The target is a bacterial anti-sigma factor antagonist, a small protein from a family that helps regulate transcription. Its binding site spans helices and adjoining loops, mixing hydrophobic side chains with serines and charged residues.

Target sequence: MTVSPRRYANAVVLSVAGRLDQDTCDDFRLELMKHVEQTARDGGAIVLDLGGLEYVSSAGLRCFMLASRQAKSQHGRILVASLQPMVAEIFEISHFNLVFQVLPTVREALGATSSDALAAYEKA

The starting binder was a 116-residue nanobody: QLQLVESGGGLVQAGGSMRLSCAASGSGPGSWSGWHRQAPGKQRELVAAIVDGFTIFDDSVKGRFTISRDNTKNTVYLQMNSLKVEDTAVYYCARIVLEPPYSYYWGQGTQVTVSS

A model of the two together, with the target as the first chain:
């Protein structure tokens, strides 16, 4: 499992690849929470690009829930983009669409955060 | 083979409280546990879910209902307070194994009737 950050204005896209399970969740949680805290200070958003995420366990879902709770407490935002069909089904079944705003693409998710973030993404 | 049995339903006056229980028998994985309800002529809809200690609620029940899981008893509880006539429905407990191929387990349902 890998996490690759990219910044676009005040938004950070975290591209996640591989599997999110009990073996990988703790490292992922620590990395994610660093960006959540920084985004709250910067007044921006995190876009979770899950286009490379092939699998998520219940432990992985817990990591997303902890991040969502922290972001809300700090007036930050976490959006989800580019779900693969299997992970999209997990989100639908679990009703995680009630917790996260889910969009089809990173571009659409950045557009939902700010015009500056979208403009920066389109120049890159 | 996982089997789910609801209990605790019945008739209650508006403003009252009721607790539903969902006992799982047999061995079976699954971290997603929840309750759906179906009123006459309506689609089955989510009421509440619990996933590894985190709760999700439909907006219509937020602040009135709570959900908990006792792993030692393999039982999920739905505490319903400040009941309204609109809460009248058959309540189904569910458990989902969030691993492919995504096994779904449903109880038979229990009637909750809220009288005015």
């Amino acid at each position: 499992m890998t996490v690759s950050p990219r910044r676009y204005a005040n938004a950070v896209v975290l591209s996640v690849a591989g599997r999110l399970d009990q073996d990988t969740c703790d490292d992922f949680r620590l990395e994610l929470m660093k960006h959540v805290e920084q985004t709250a200070r910067d007044g921006g958003a995190i876009v979770l690009d899950l286009g490379g995420l092939e699998y998520v366990s219940s432990a992985g879902l817990r990591c997303f829930m902890l991040a969502s709770r922290q972001a809300k407490s700090q007036h930050g935002r976490i959006l989800v983009a580019s779900l693969q069909p299997m992970v999209a089904e997990i989100f639908e079944i679990s009703h995680f669409n009630l917790v996260f705003q889910v969009l089809p693409t990173v571009r659409e998710a950045l557009g939902a955060t700010s015009s500056d973030a979208l403009a920066a993404y389109e120049k890159a | 083979q996982l089997q789910l049995v609801e209990s605790g339903g019945g008739l209650v006056q508006a403003g009252g409280s009721m607790r539903l229980s969902c006992a799982a028998s047999g061995s079976g994985p699954g971290s997603w546990s929840g309750w759906h309800r179906q009123a006459p002529g309506k689609q089955r809809e989510l009421v509440a879910a619990i996933v590894d200690g985190f709760t999700i609620f439909d907006d219509s029940v937020k602040g009135r209902f709570t959900i908990s899981r006792d792993n030692t008893k393999n039982t999920v509880y739905l505490q319903m307070n400040s009941l309204k006539v609109e809460d009248t429905a058959v309540y189904y407990c569910a458990r989902i194994v969030l691993e492919p191929p995504y096994s779904y387990y449903w109880g038979q349902g229990t009637q909750v009737t809220v009288s005015s």

All the structures and binding effects described here were computed by a prediction model, and none was measured in a laboratory. Residues are numbered sequentially along each chain, without an antibody numbering scheme. Each trial mutated the best design so far, called the parent, within its three binding loops, CDR1 to CDR3.

## Trial 1: Tyr102Glu/Tyr104Leu

With Tyr102Glu/Tyr104Leu in CDR3, predicted binding deteriorated sharply relative to the parent. Tyr102 had rested against the target's Met86, Glu89, Ile90 and Ile93, and Tyr104 against Ile93. The variant could not be placed reliably. A negative charge beside Glu89 and a hydrophobic patch is plausibly unfavorable, but this trial could not separate the two mutations.

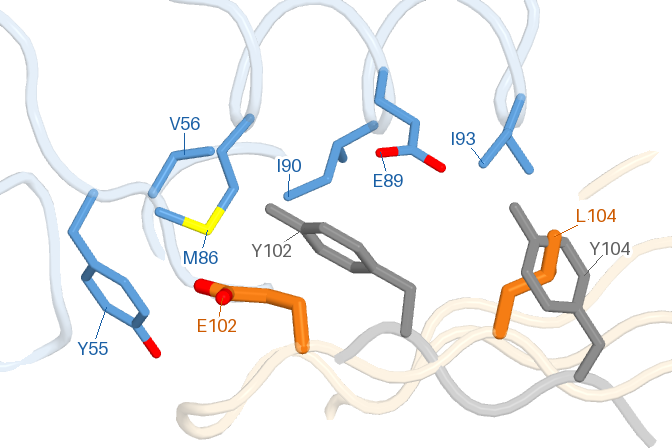
Tyr102Glu/Tyr104Leu, with old side chains in gray, new ones in orange and target residues, including Met86, Glu89, Ile90 and Ile93, in blue. In every panel, a dashed line is a polar contact in that particular model; the discussion ignores those that don't recur across predictions.

## Trial 2: Ser31Thr/Phe54Asp

The Ser31Thr/Phe54Asp variant was expected to bind less tightly than the parent. In CDR1, Ser31 had hydrogen-bonded to target Ser58, while Phe54 in CDR2 had covered target Arg62, Met65, Leu66 and Arg69. No dependable complex emerged. Losing that aromatic cover may have hurt, though the threonine could also have contributed.

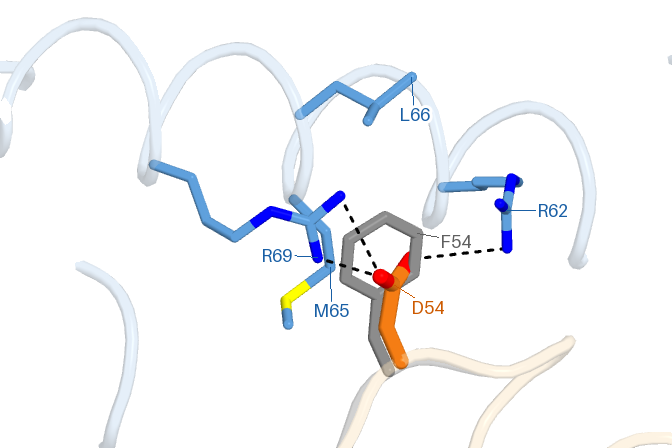
Phe54Asp with target Arg62, Met65, Leu66 and Arg69.

## Trial 3: Val51Ile

Compared with the parent, the binder carrying Val51Ile showed essentially no change in predicted affinity. This CDR2 valine had made no consistent target contact. Isoleucine, one carbon larger, reached target Phe96, but the contact apparently added little, and the parent stayed.

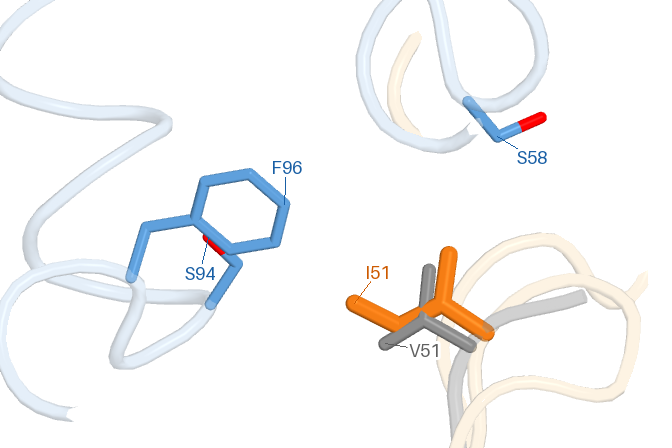
Val51Ile with target Ser58, Ser94 and Phe96.

## Trial 4: Val51Ile/Gly53Glu

Next came Val51Ile/Gly53Glu in CDR2, and modelled binding improved over the parent. Ile51 again met target Phe96. Where glycine had made no lasting contact, Glu53 formed salt bridges with the target's positively charged Arg62 and Arg69. Since Val51Ile alone had been neutral, the glutamate probably supplied the gain. Both mutations were carried forward.

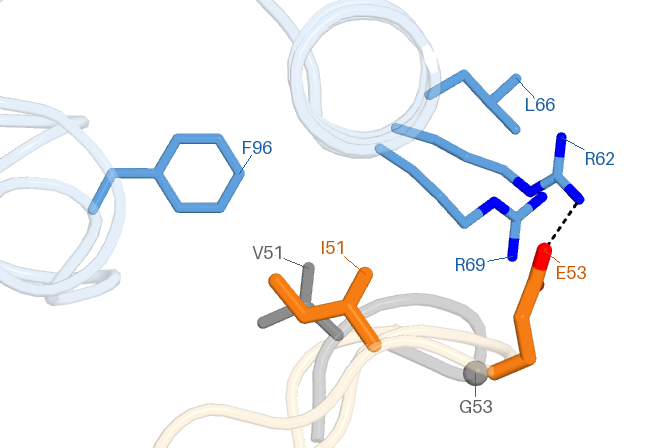
Val51Ile/Gly53Glu with target Arg62, Leu66, Arg69 and Phe96.

## Trial 5: Ser31Leu/Tyr104Leu

The Ser31Leu/Tyr104Leu variant was predicted to hold the target less tightly than the parent. Leu31 pressed against target Ser58, which serine had only grazed in this parent, and Leu104 kept the contact with target Ile93. Binder Leu98 gained contacts with target Tyr55 and Ser57, and binder Tyr102 a hydrogen bond to target Glu89. These additions did not explain the decline.

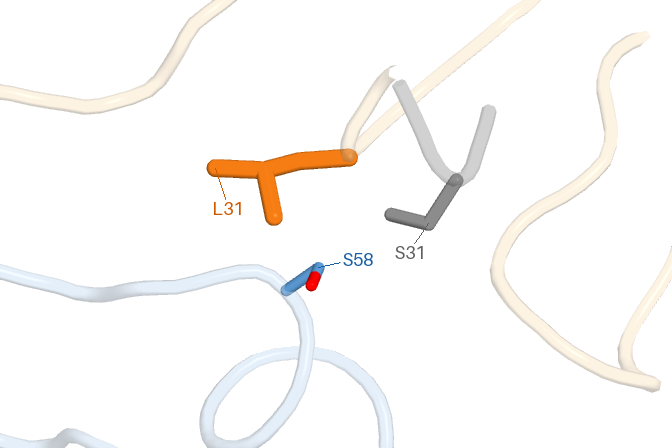
Ser31Leu with target Ser58.

## Trial 6: Tyr104Phe

Against the parent, the binder carrying Tyr104Phe showed a loss of computed affinity. Without its hydroxyl, the ring still touched target Ile93, and binder Leu98 gained a backbone hydrogen bond to target Tyr55. However, binder Tyr102 lost Ile93, and Glu53 lost its bridge to target Arg69, so the cost may have been indirect.

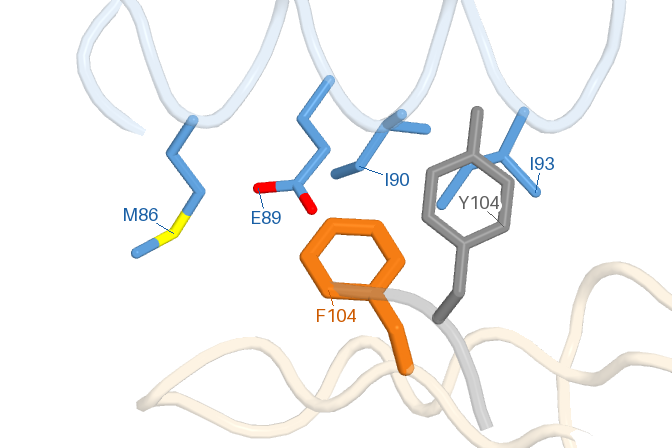
Tyr104Phe, with the old binder laid onto the new pose, beside target Met86, Glu89, Ile90 and Ile93.

## Trial 7: Phe54Tyr

With Phe54Tyr, predicted binding weakened relative to the parent. The ring kept target Met65 and Arg69 but lost Arg62 and Leu66, and the binder's neighboring Glu53 lost its bridge to Arg62. This largely nonpolar surface may be unable to accept a hydroxyl without displacing the ring.

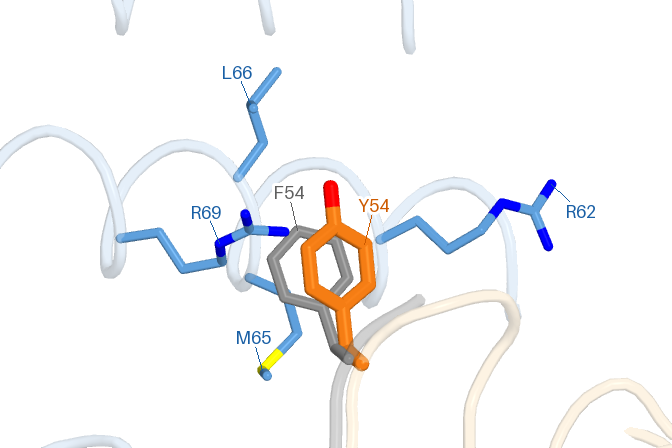
Phe54Tyr with target Arg62, Met65, Leu66 and Arg69.

## Trial 8: Glu99Val

The Glu99Val variant was expected to bind more weakly than the parent. Both residues at this CDR3 position merely brushed target Tyr55, so the contacts offered no explanation.

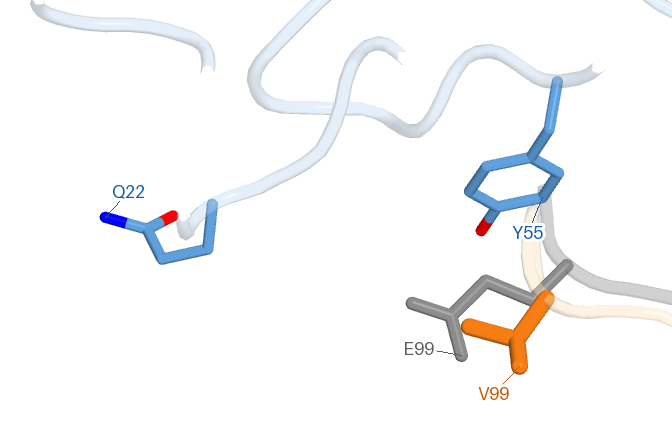
Glu99Val with target Gln22 and Tyr55.

## Trial 9: Glu53Leu

In comparison to the parent, the Glu53Leu binder lost predicted affinity. Leucine, similar in size but uncharged, gave up the salt bridges to target Arg62 and Arg69 and found no stable contact in return. This suggested that position 53 contributed through charge more than bulk.

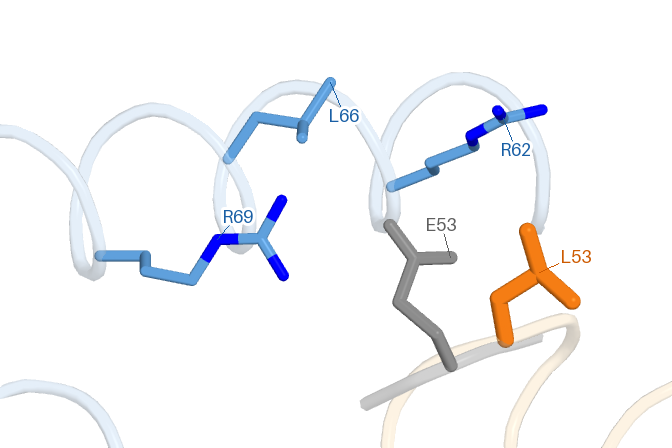
Glu53Leu with target Arg62, Leu66 and Arg69.

## Trial 10: Tyr104Leu

With Tyr104Leu alone, modelled binding improved over the parent, and the mutation was kept. Tyrosine had leaned on target Ile93, whereas leucine made no persistent contact. Elsewhere, binder Ile96 reached target Ser94, and binder Leu98 gained packing against target Ser57 and a backbone hydrogen bond to Tyr55, although Glu53 lost its bridge to target Arg69.

The smaller side chain may have let CDR3 settle more favorably. The result also pointed to Ser31Leu as the liability in trial 5, which had the same parent.

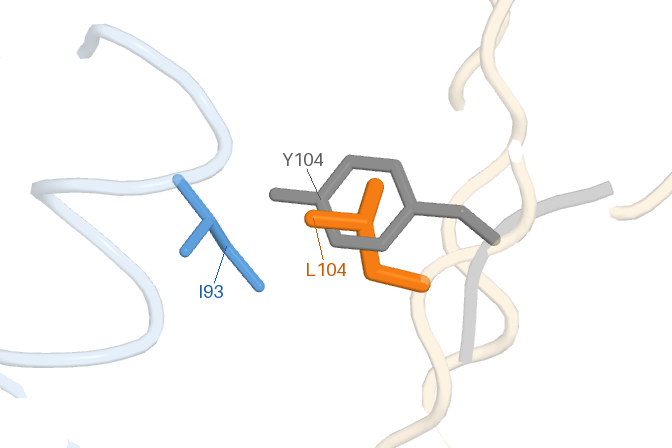
Tyr104Leu with target Ile93.

## Trial 11: Pro100Met

The Pro100Met variant was predicted to bind about as well as the parent and was not kept. Methionine lay against target Tyr55, as this CDR3 proline had. Hydrogen bonds from binder Ser31 to target Ser58 and from binder Leu98 to Tyr55 disappeared without an evident net cost.

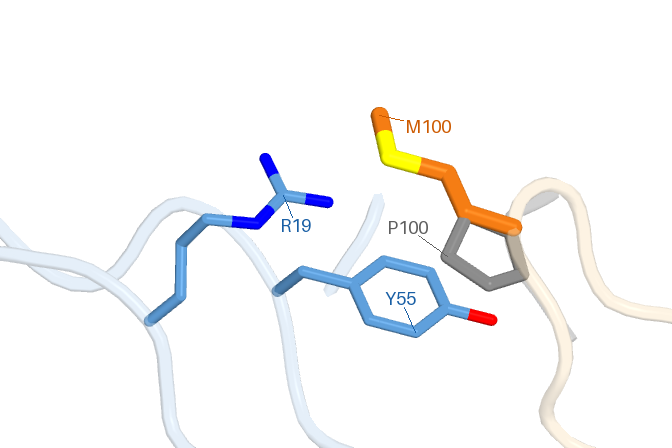
Pro100Met with target Arg19 and Tyr55.

## Trial 12: Glu99Pro

Compared with the parent, the binder carrying Glu99Pro showed lower computed affinity. Position 99 still only skimmed target Tyr55, but binder Leu98 lost its backbone hydrogen bond to Tyr55 and its contact with target Leu61, and Tyr102 left target Met86. Proline and valine both restrict the backbone, so both may have disturbed the loop's shape.

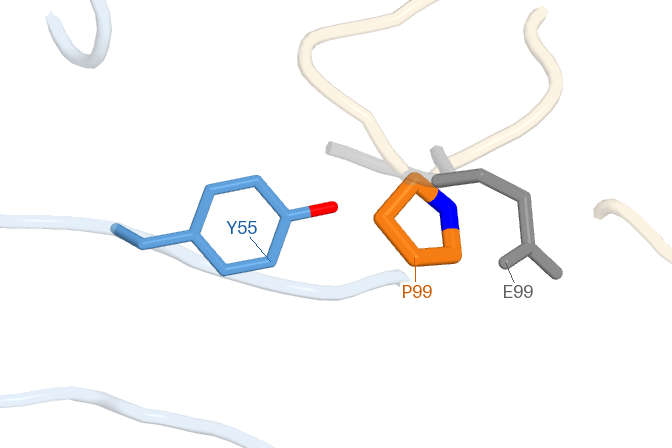
Glu99Pro with target Tyr55.

## Trial 13: Ser31Asn

With Ser31Asn, predicted binding fell far below that of the parent. Asparagine retained the hydrogen bond to target Ser58 and also packed against it. Meanwhile, the binder's framework His36 lost its hydrogen bond to target His95, and binder Leu98 lost target Ile90. As with leucine here, extra bulk may have nudged the binder out of position.

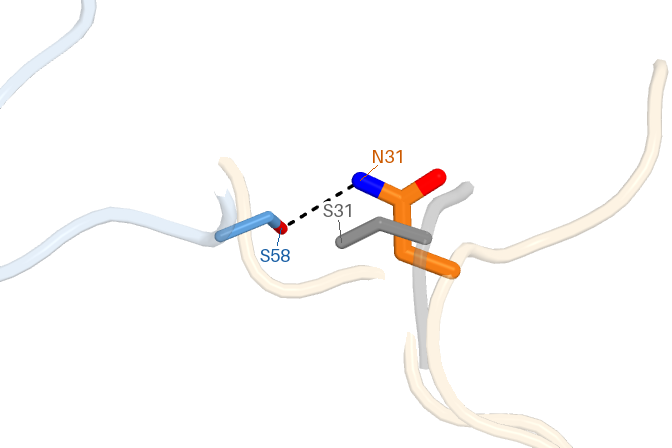
Ser31Asn with target Ser58.

## Trial 14: Leu98Ile

The Leu98Ile variant was expected to bind far less tightly than the parent. This CDR3 residue kept target Ser57, Leu61 and Ile90 but lost Ser58 and the backbone hydrogen bond to Tyr55. Binder Leu104 gained target Ile93, while Tyr102 lost target Met86 and its hydrogen bond to Glu89. Isoleucine branches closer to the backbone, which may have distorted the loop.

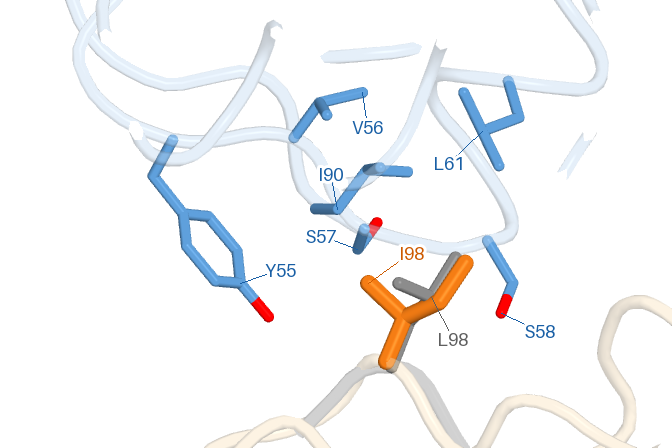
Leu98Ile with target Tyr55, Ser57, Ser58, Leu61 and Ile90.

## Trial 15: Leu98Phe

In comparison to the parent, the binder carrying Leu98Phe gained predicted affinity and became the new parent. Like leucine, phenylalanine touched target Ser57, Ser58, Leu61 and Ile90, and its broad ring may have filled the space better. The backbone hydrogen bond to target Tyr55 vanished here too, so that loss alone was unlikely to explain the isoleucine result.

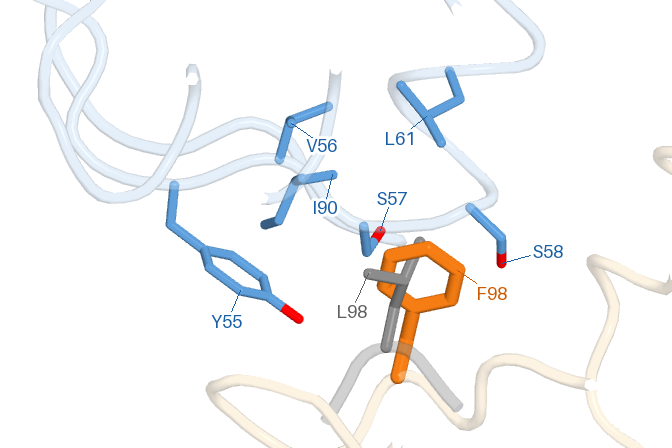
Leu98Phe with target Tyr55, Ser57, Ser58, Leu61 and Ile90.

## Trial 16: Phe54Ala/Ile96Asn

With Phe54Ala/Ile96Asn, modelled binding deteriorated greatly relative to the parent. Phe54 had covered target Arg62, Met65, Leu66 and Arg69, and Ile96 in CDR3 had touched target Ile93 and Ser94. No trustworthy arrangement was found for the variant. Both mutations removed hydrophobic surface, a likely cause, but their separate effects remained unknown.

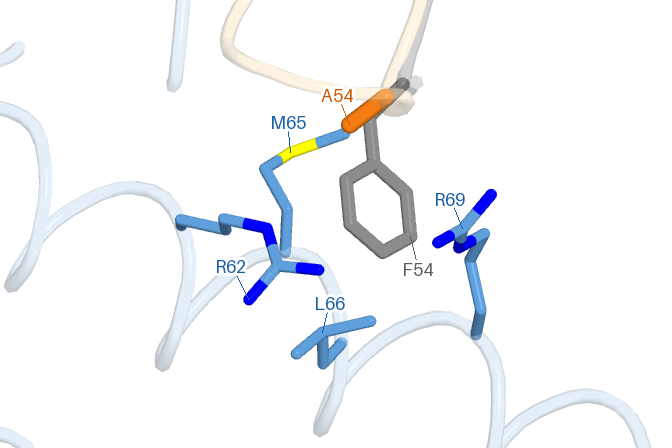
Phe54Ala with target Arg62, Met65, Leu66 and Arg69.

## Trial 17: Trp32Pro

The Trp32Pro variant was predicted to bind much more weakly than the parent. This CDR1 tryptophan had lain against target Ser94 and His95 and hydrogen-bonded to the Ser94 backbone. Proline, small and unable to donate that bond, touched target Leu61 instead.

The interface also rearranged. Framework Trp35 and Ala48 gained backbone hydrogen bonds to target His95, while binder His36, Asp52 and Ile96 lost contacts with target His95, Arg62 and Ser94, respectively. The tryptophan probably helped seat the binder.

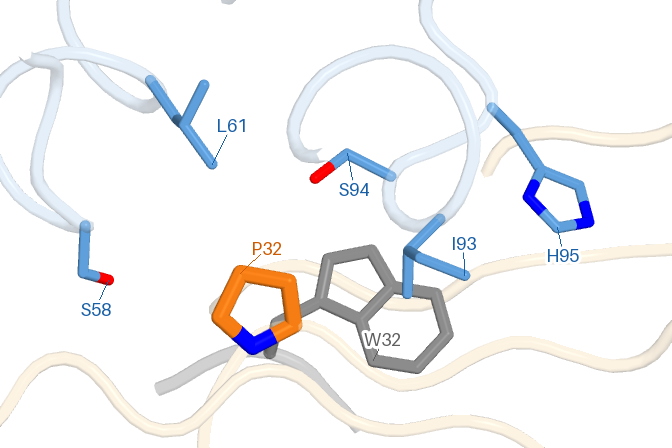
Trp32Pro with target Ser58, Leu61, Ile93, Ser94 and His95.

## What the target wants

The best design came from trial 15 and carried Val51Ile/Gly53Glu/Leu98Phe/Tyr104Leu. It had a confidently modelled interface and was predicted to bind far better than the start.

Final sequence: QLQLVESGGGLVQAGGSMRLSCAASGSGPGSWSGWHRQAPGKQRELVAAIIDEFTIFDDSVKGRFTISRDNTKNTVYLQMNSLKVEDTAVYYCARIVFEPPYSLYWGQGTQVTVSS

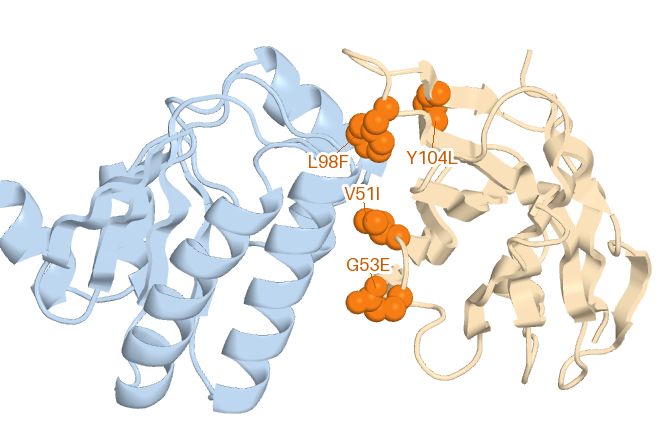
The final complex, with the target in pale blue, the binder in pale orange and side chains that differ from the start as orange spheres.

In CDR2, the predictions favor a negative charge at 53 facing target Arg62, beside a phenylalanine at 54 over target Met65 and Leu66. Binder Ile51 and Ile56 meet the hydrophobic patch around target Phe96. In CDR1, the preference is for a small serine at 31 opposite target Ser58 and a tryptophan at 32 against target Ser94 and His95.

In CDR3, the predictions favor phenylalanine at 98 against target Leu61 and Ile90, and leucine over an aromatic ring at 104. They also support keeping binder Ile96 and Tyr102 on the surface around target Ile93, though each was changed only in a double mutant.

The changes they discourage are extra bulk at 31, proline at 32, loss of charge at 53, a hydroxyl on the ring at 54, isoleucine at 98, and valine or proline at 99. Even mutations that look conservative deserve a check of the whole interface, because a residue can keep its own contacts while others lose theirs.